A surface that mixes charged and polar side chains with small nonpolar patches poses an awkward chemical problem, because a binder must cover the nonpolar groups while compensating the polar ones for the water they lose. The site considered here, formed mainly by helices and strands of a putative lipoprotein from Enterobacterales, was such a surface.

The target had the sequence: MPPHTKHSLLVPPDIIDRKKKITLEPQFLGDKHIIPNERTINNLVIVEIKPEFQSEFRNIVLPEMVESLKVEKGVLAMYAGTDSETPKRWYFYEIYASEEDYQLHRQTLHFLDYLRQTAHMSTSKDAIPVKPVFLRNKGGIKQDPHR

The starting design was a 67-residue minibinder: QAEIFRTEDELVESVRRRLGLSEEEKEELRKALKMIGLISLSRKTGRWVLPGVTDEELREMVRRYNQ

The predicted pose of the binder on its target:
């Protein structure tokens, strides 16, 4: 029997051009769930940071991630961690609402400031496009980068 | 203003000329732009994107990378 159901998830229309649509009622604020669609962008970014810059890099990248989540409605999720056995290796998992939102993120002052400040700190950087297979969380999962 | 290029090579060549770099310096520049994370490939268009940065900002980022 062929599958009965075509994928029936509703995709928010026209999220691609969020700056031209100054929306006062954000679709993704206040919701516990964000429904990915064919337009969402998932990246696994792997960055090797020179050992002497680990603390400085952390102090620069984490505030940039916080600001991105705070001010960019097209930034849906950002997670960062270091490899448990190789602490100089950073993993970033990033979800954007669309390719346009991803490109808008890359043009922000906070992103460009991060790149400028950290240009000399990395030995490699690899941004791997990901097709998500399973995206769920229980909500409320946070680690505060500043105390 | 972001700039859009058909290929990575066209993007790198544009920056090379803007910064007054030699043809021999092009591959080092390509590596720098990629390792800094400044340039990206748009999945929607297949085009390469350089964010809107000044020549001064480009020079400083590349200079810092090469330290």
């Amino acid at each position: 029997m062929p599958p009965h159901t075509k994928h029936s998830l509703l995709v928010p229309p026209d999220i691609i051009d969020r700056k031209k649509k100054i929306t006062l009622e954000p679709q993704f604020l206040g919701d516990k769930h964000i429904i990915p669609n064919e337009r969402t962008i998932n990246n696994l970014v792997i960055v090797e940071i020179k050992p002497e810059f680990q603390s400085e890099f952390r102090n620069i990248v984490l505030p940039e991630m916080v600001e991105s989540l705070k001010v960019e409605k097209g930034v849906l999720a950002m997670y960062a961690g270091t490899d448990s056995e190789t602490p100089k290796r950073w993993y970033f998992y990033e979800i954007y609402a669309s390719e346009e939102d991803y490109q808008l993120h890359r043009q922000t002052l906070h992103f460009l400031d991060y790149l400028r400040q950290t240009a000399h700190m990395s030995t490699s950087k690899d941004a791997i496009p990901v097709k998500p297979v399973f995206l769920r969380n229980k909500g409320g999962i946070k680690q505060d980068p500043h105390r | 203003q972001a700039e859009i290029f058909r290929t990575e090579d066209e993007l790198v060549e544009s920056v090379r000329r803007r910064l007054g770099l030699s043809e021999e310096e092009k591959e080092e520049l390509r590596k720098a732009l990629k390792m800094i994370g400044l340039i990206s490939l748009s999945r929607k268009t297949g085009r390469w994107v350089l964010p809107g940065v000044t020549d001064e900002e480009l020079r400083e980022m590349v200079r810092r990378y090469n330290q």

Each candidate carried one replacement in the binder and was compared with the parent sequence, meaning the best design up to that point. All structures and binding changes were computed predictions rather than measurements.

The binder was first changed by R64K, with no net effect on predicted binding. In the binder's third helix, R64 had donated a hydrogen bond to the backbone of target R116. Lysine kept that bond and also rested against target H120, suggesting that either long, cationic side chain could serve. The parent sequence was retained.

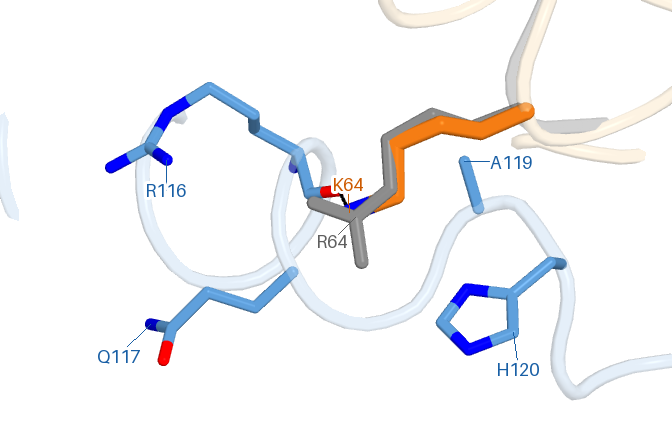
R64K is shown with the old side chain in gray, the new one in orange, and target R116, Q117, A119 and H120 in blue. Dashes in these pictures mark polar contacts in a single prediction; the text follows the consensus of the predictions, so the two can differ.

Once M61D was introduced in the same helix, the binder was predicted to hold the target more loosely. Methionine had lain against target L115 and R116, whereas aspartate formed a salt bridge with R116 but no longer reached L115. Binder M35 gained contacts, but L38 and V53 lost nonpolar packing and R64 lost its hydrogen bond. The new charge pair apparently could not repay these losses, and methionine stayed.

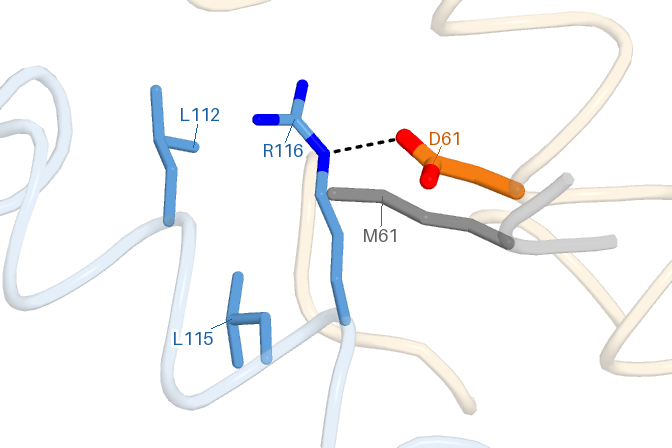
M61D is shown beside target L112, L115 and R116.

The predicted affinity conferred by I36F trailed far behind that of the parent sequence. In the binder's second helix, I36 had packed against target A119 and made a backbone hydrogen bond to target K125. The variant could not be placed reliably on the target and was discarded. The aromatic ring may have fitted poorly, although there were no dependable contacts to show this.

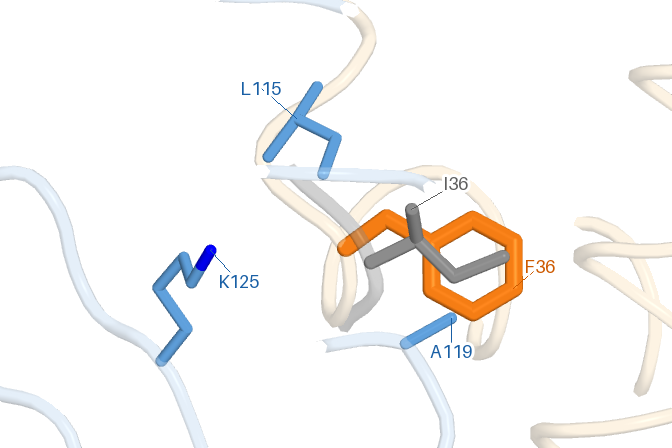
I36F is shown with target L115, A119 and K125.

The replacement G37L brought a large impairment of modelled binding and was also discarded. This loop glycine had hydrogen-bonded through its backbone to target R106, and with leucine no trustworthy binding arrangement emerged. The loop plausibly depended on a conformation, or a close approach, that glycine allowed most easily.

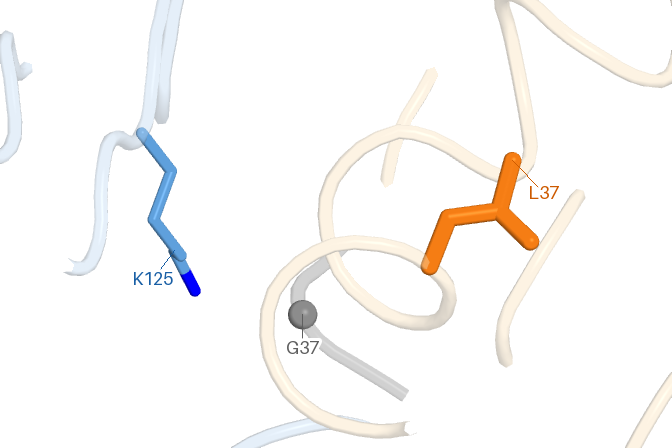
G37L is laid onto the earlier design's pose, near target K125.

With Y65S in place, the binder was predicted to bind more tightly, and this candidate became the parent sequence. Tyrosine and serine alike only grazed target A119 and H120 from the third helix, while binder M35 shifted its packing from target S124 to T123. Removing the ring may have let the binder settle differently, but the local contacts did not explain the gain.

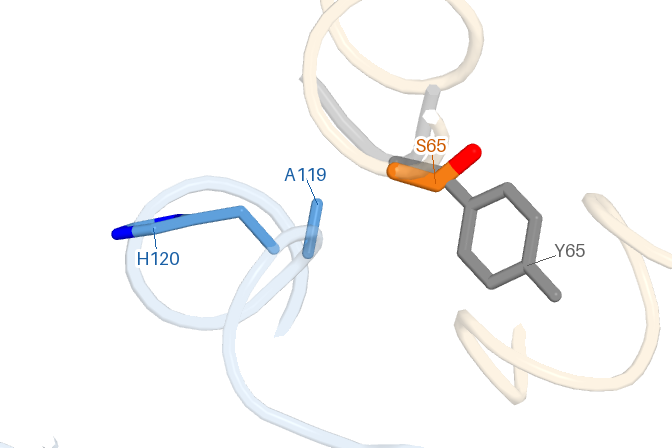
Y65S is shown beside target A119 and H120.

The computed affinity of I36Q fell far below that of the parent sequence, so isoleucine was kept. Glutamine preserved the backbone bond to target K125 and touched target A119, yet the hydrogen bonds from binder M35 to target S122 and from binder R64 to target H120 disappeared. Together with I36F, this suggested that a branched aliphatic residue here helped to seat the surrounding interface.

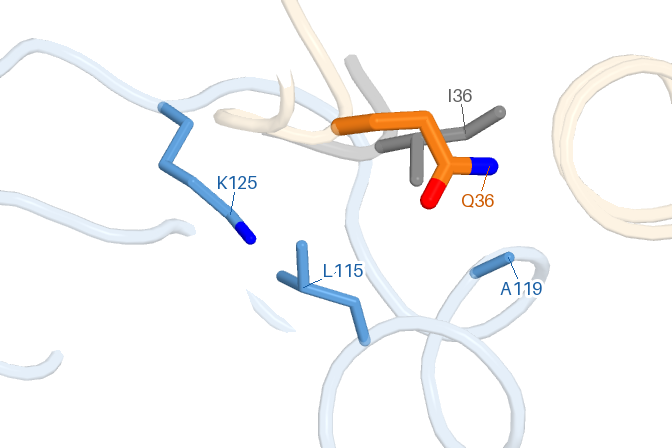
I36Q is shown with target L115, A119 and K125.

The binder's second strand was changed by S40Q, and predicted binding was impaired. Serine had hydrogen-bonded to target Q103 and R106. The longer glutamine still engaged R106 but exchanged Q103 for target Y102, which it both bonded to and lay against. The short hydroxyl side chain probably suited the geometry better, and it was retained.

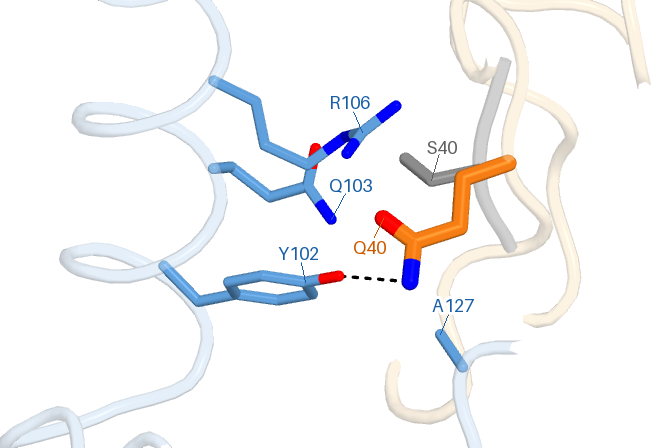
S40Q is shown among target Y102, Q103, R106 and A127.

Carrying K44S, the binder was expected to bind much as before. Serine maintained this loop position's contact with target E99 but gave up the salt bridge to target E100. Ion pairs exposed to water often contribute little, which may explain the tolerance. The replacement was not carried forward.

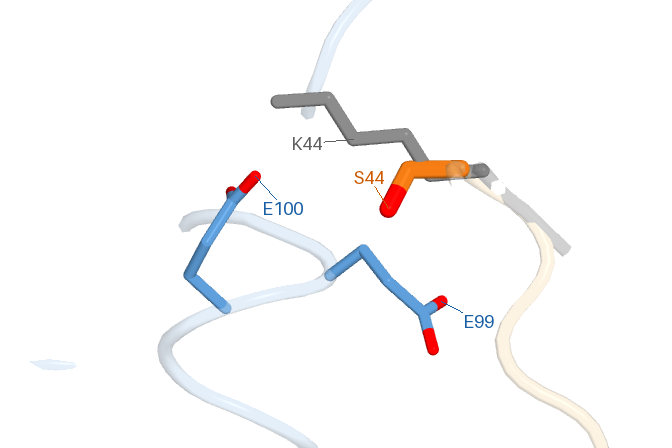
K44S is shown beside target E99 and E100.

The modelled affinity conferred by Q67R roughly equalled that of the parent sequence, which remained unchanged. Both versions of the binder's C-terminal residue made a backbone hydrogen bond to target K50, an interaction presumably indifferent to the side chain.

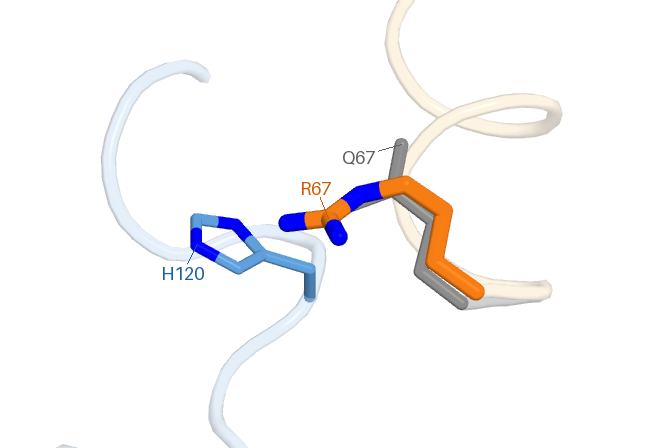
Q67R is shown with target H120.

The replacement M35R, in the second helix, enhanced predicted binding and was adopted. Arginine kept the backbone bond to target S122 and the packing against target T123, though not the packing against S122. Elsewhere, binder E57 came to rest on target R116, and binder M61 on target A119. The benefit may have come from this closer seating of the third helix or from the added positive charge.

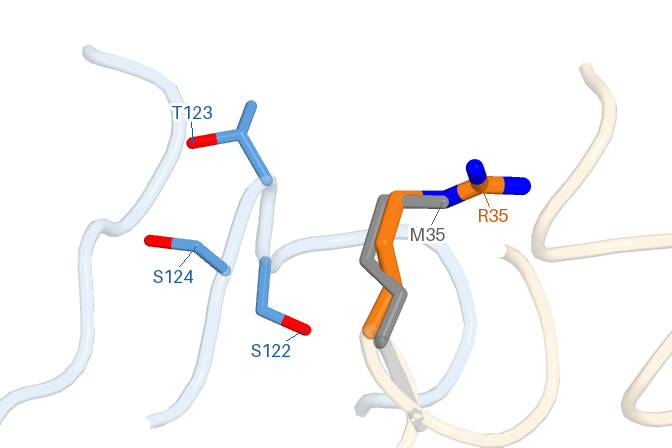
M35R is shown alongside target S122, T123 and S124.

Once G37P was introduced, the binder was predicted to bind far more loosely, and the candidate was set aside. Glycine had supplied a backbone bond to target R106, whereas the proline variant yielded no reliable complex. Proline restricts backbone rotation and lacks an amide hydrogen, and either property could have disturbed the loop.

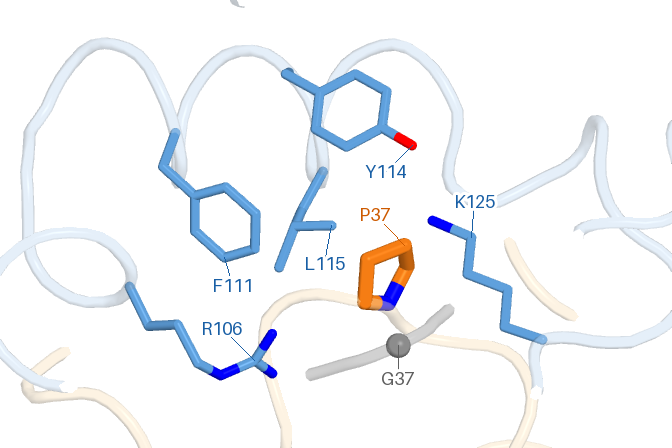
G37P is laid onto the earlier design's pose, with target R106, F111, Y114, L115 and K125.

The predicted affinity of K34M was about level with that of the parent sequence. Lysine and methionine each merely brushed target K125 from the second helix, so there seemed to be little interaction to gain or lose. Lysine remained.

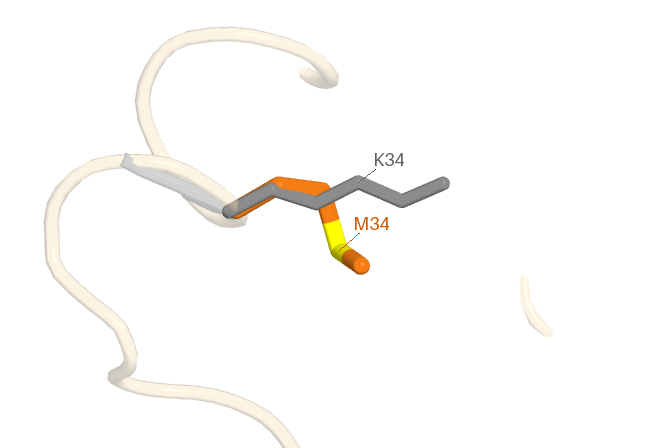
K34M is shown with no target residue close enough to be drawn.

The binder was next changed by G37Y, and computed binding was impaired. Tyrosine kept the backbone bond to target R106, hydrogen-bonded to target Y102, and lay against target V45, R106, F111, L115, K125 and A127. However, neighbouring binder I36 lost its backbone bond to K125. As with leucine and proline, altered loop geometry was a plausible cost, here only partly offset by the added contacts. Glycine was kept.

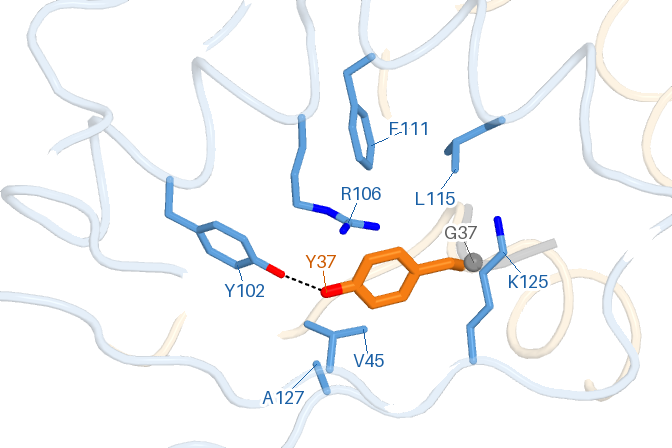
G37Y is shown among target V45, Y102, R106, F111, L115, K125 and A127.

With I39V, the binder was predicted to hold the target about as before. The loop isoleucine had only skimmed target R106, whereas valine made a backbone hydrogen bond to it. Binder K34 also gained a bond to the backbone of target K125 and a salt bridge with target D126. The contacts left the lack of benefit unexplained, and the parent sequence stood.

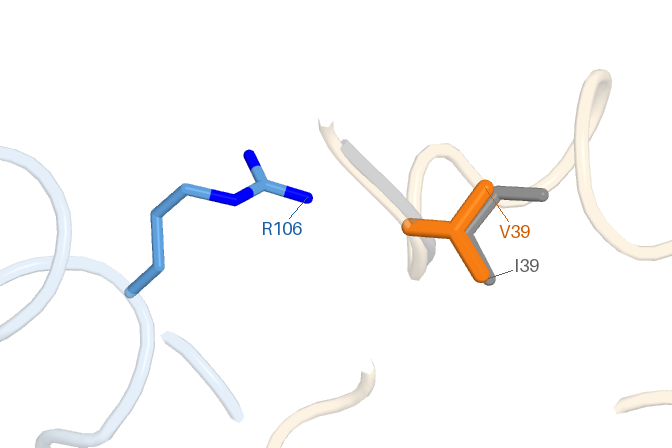
I39V is shown beside target R106.

The modelled affinity conferred by S42N exceeded that of the parent sequence, and the replacement was carried forward. Serine in the second strand had hydrogen-bonded to target E99. Asparagine instead leaned on target Q103, which binder V49 ceased to contact, while binder R43 gained a salt bridge with E99. This exchange of partners may have matched the target's carboxylate more favorably.

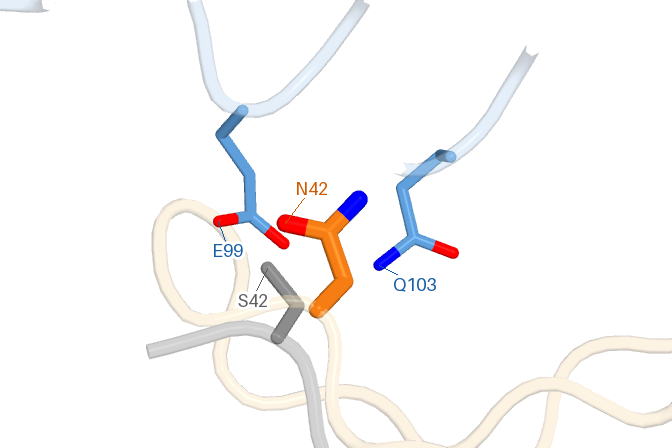
S42N is shown with target E99 and Q103.

The replacement R64K was then tried in this new parent sequence, with no net effect on predicted binding. Lysine preserved the bond to the backbone of target R116 and the packing against target H120, but lacked arginine's hydrogen bond to H120. That bond therefore appeared dispensable, although arginine stayed.

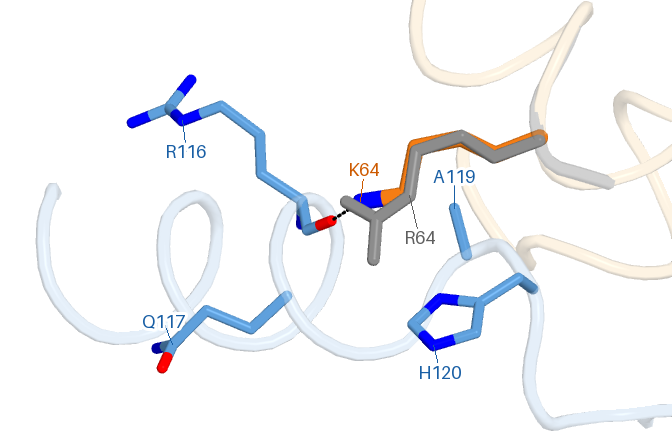
R64K is shown near target R116, Q117, A119 and H120.

Once R35E was introduced, the binder was expected to bind more loosely, and the candidate was rejected. Glutamate made the same backbone bond to target S122 and the same contact with target T123, so direct contacts did not account for the decline. Since arginine had also surpassed neutral methionine, a preference for positive charge was a reasonable inference.

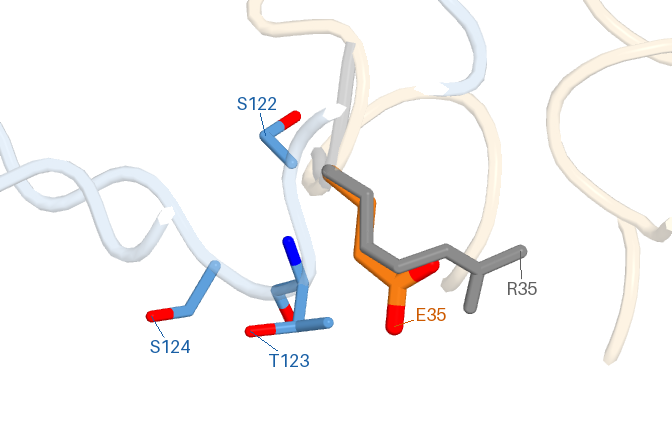
R35E is shown alongside target S122, T123 and S124.

The best design overall was M35R+S42N+Y65S, which had a confidently modelled interface and was predicted to bind far better than the starting design.

Its sequence was: QAEIFRTEDELVESVRRRLGLSEEEKEELRKALKRIGLISLNRKTGRWVLPGVTDEELREMVRRSNQ

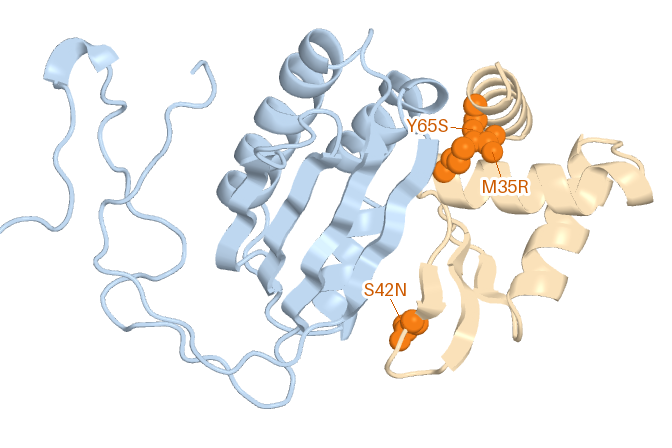
The whole final complex is shown with the target in pale blue, the binder in pale orange, and the side chains that differ from the start as orange spheres.

Taken together, the predictions favored a binder whose residues 35 to 38 made backbone hydrogen bonds to target S122, K125 and R106. Among the side chains tried, this segment did best with cationic arginine at 35, aliphatic isoleucine at 36 and glycine at 37. The following strand favored a small serine at 40, against target R106, and asparagine at 42, against target Q103. Binder R43 and K44 paired with target E99 and E100, although the charge at 44 could be spared. In the third helix, the predictions favored nonpolar methionine at 61, against target R116 and A119, either arginine or lysine at 64, and serine over tyrosine at 65.

The replacements tried at binder positions 34, 39 and 67 made little predicted difference. The choices to avoid were acidic residues at 35 or 61, phenylalanine or glutamine at 36, glutamine at 40, and every tested substitute for glycine at 37, even one that added extensive contact with the target.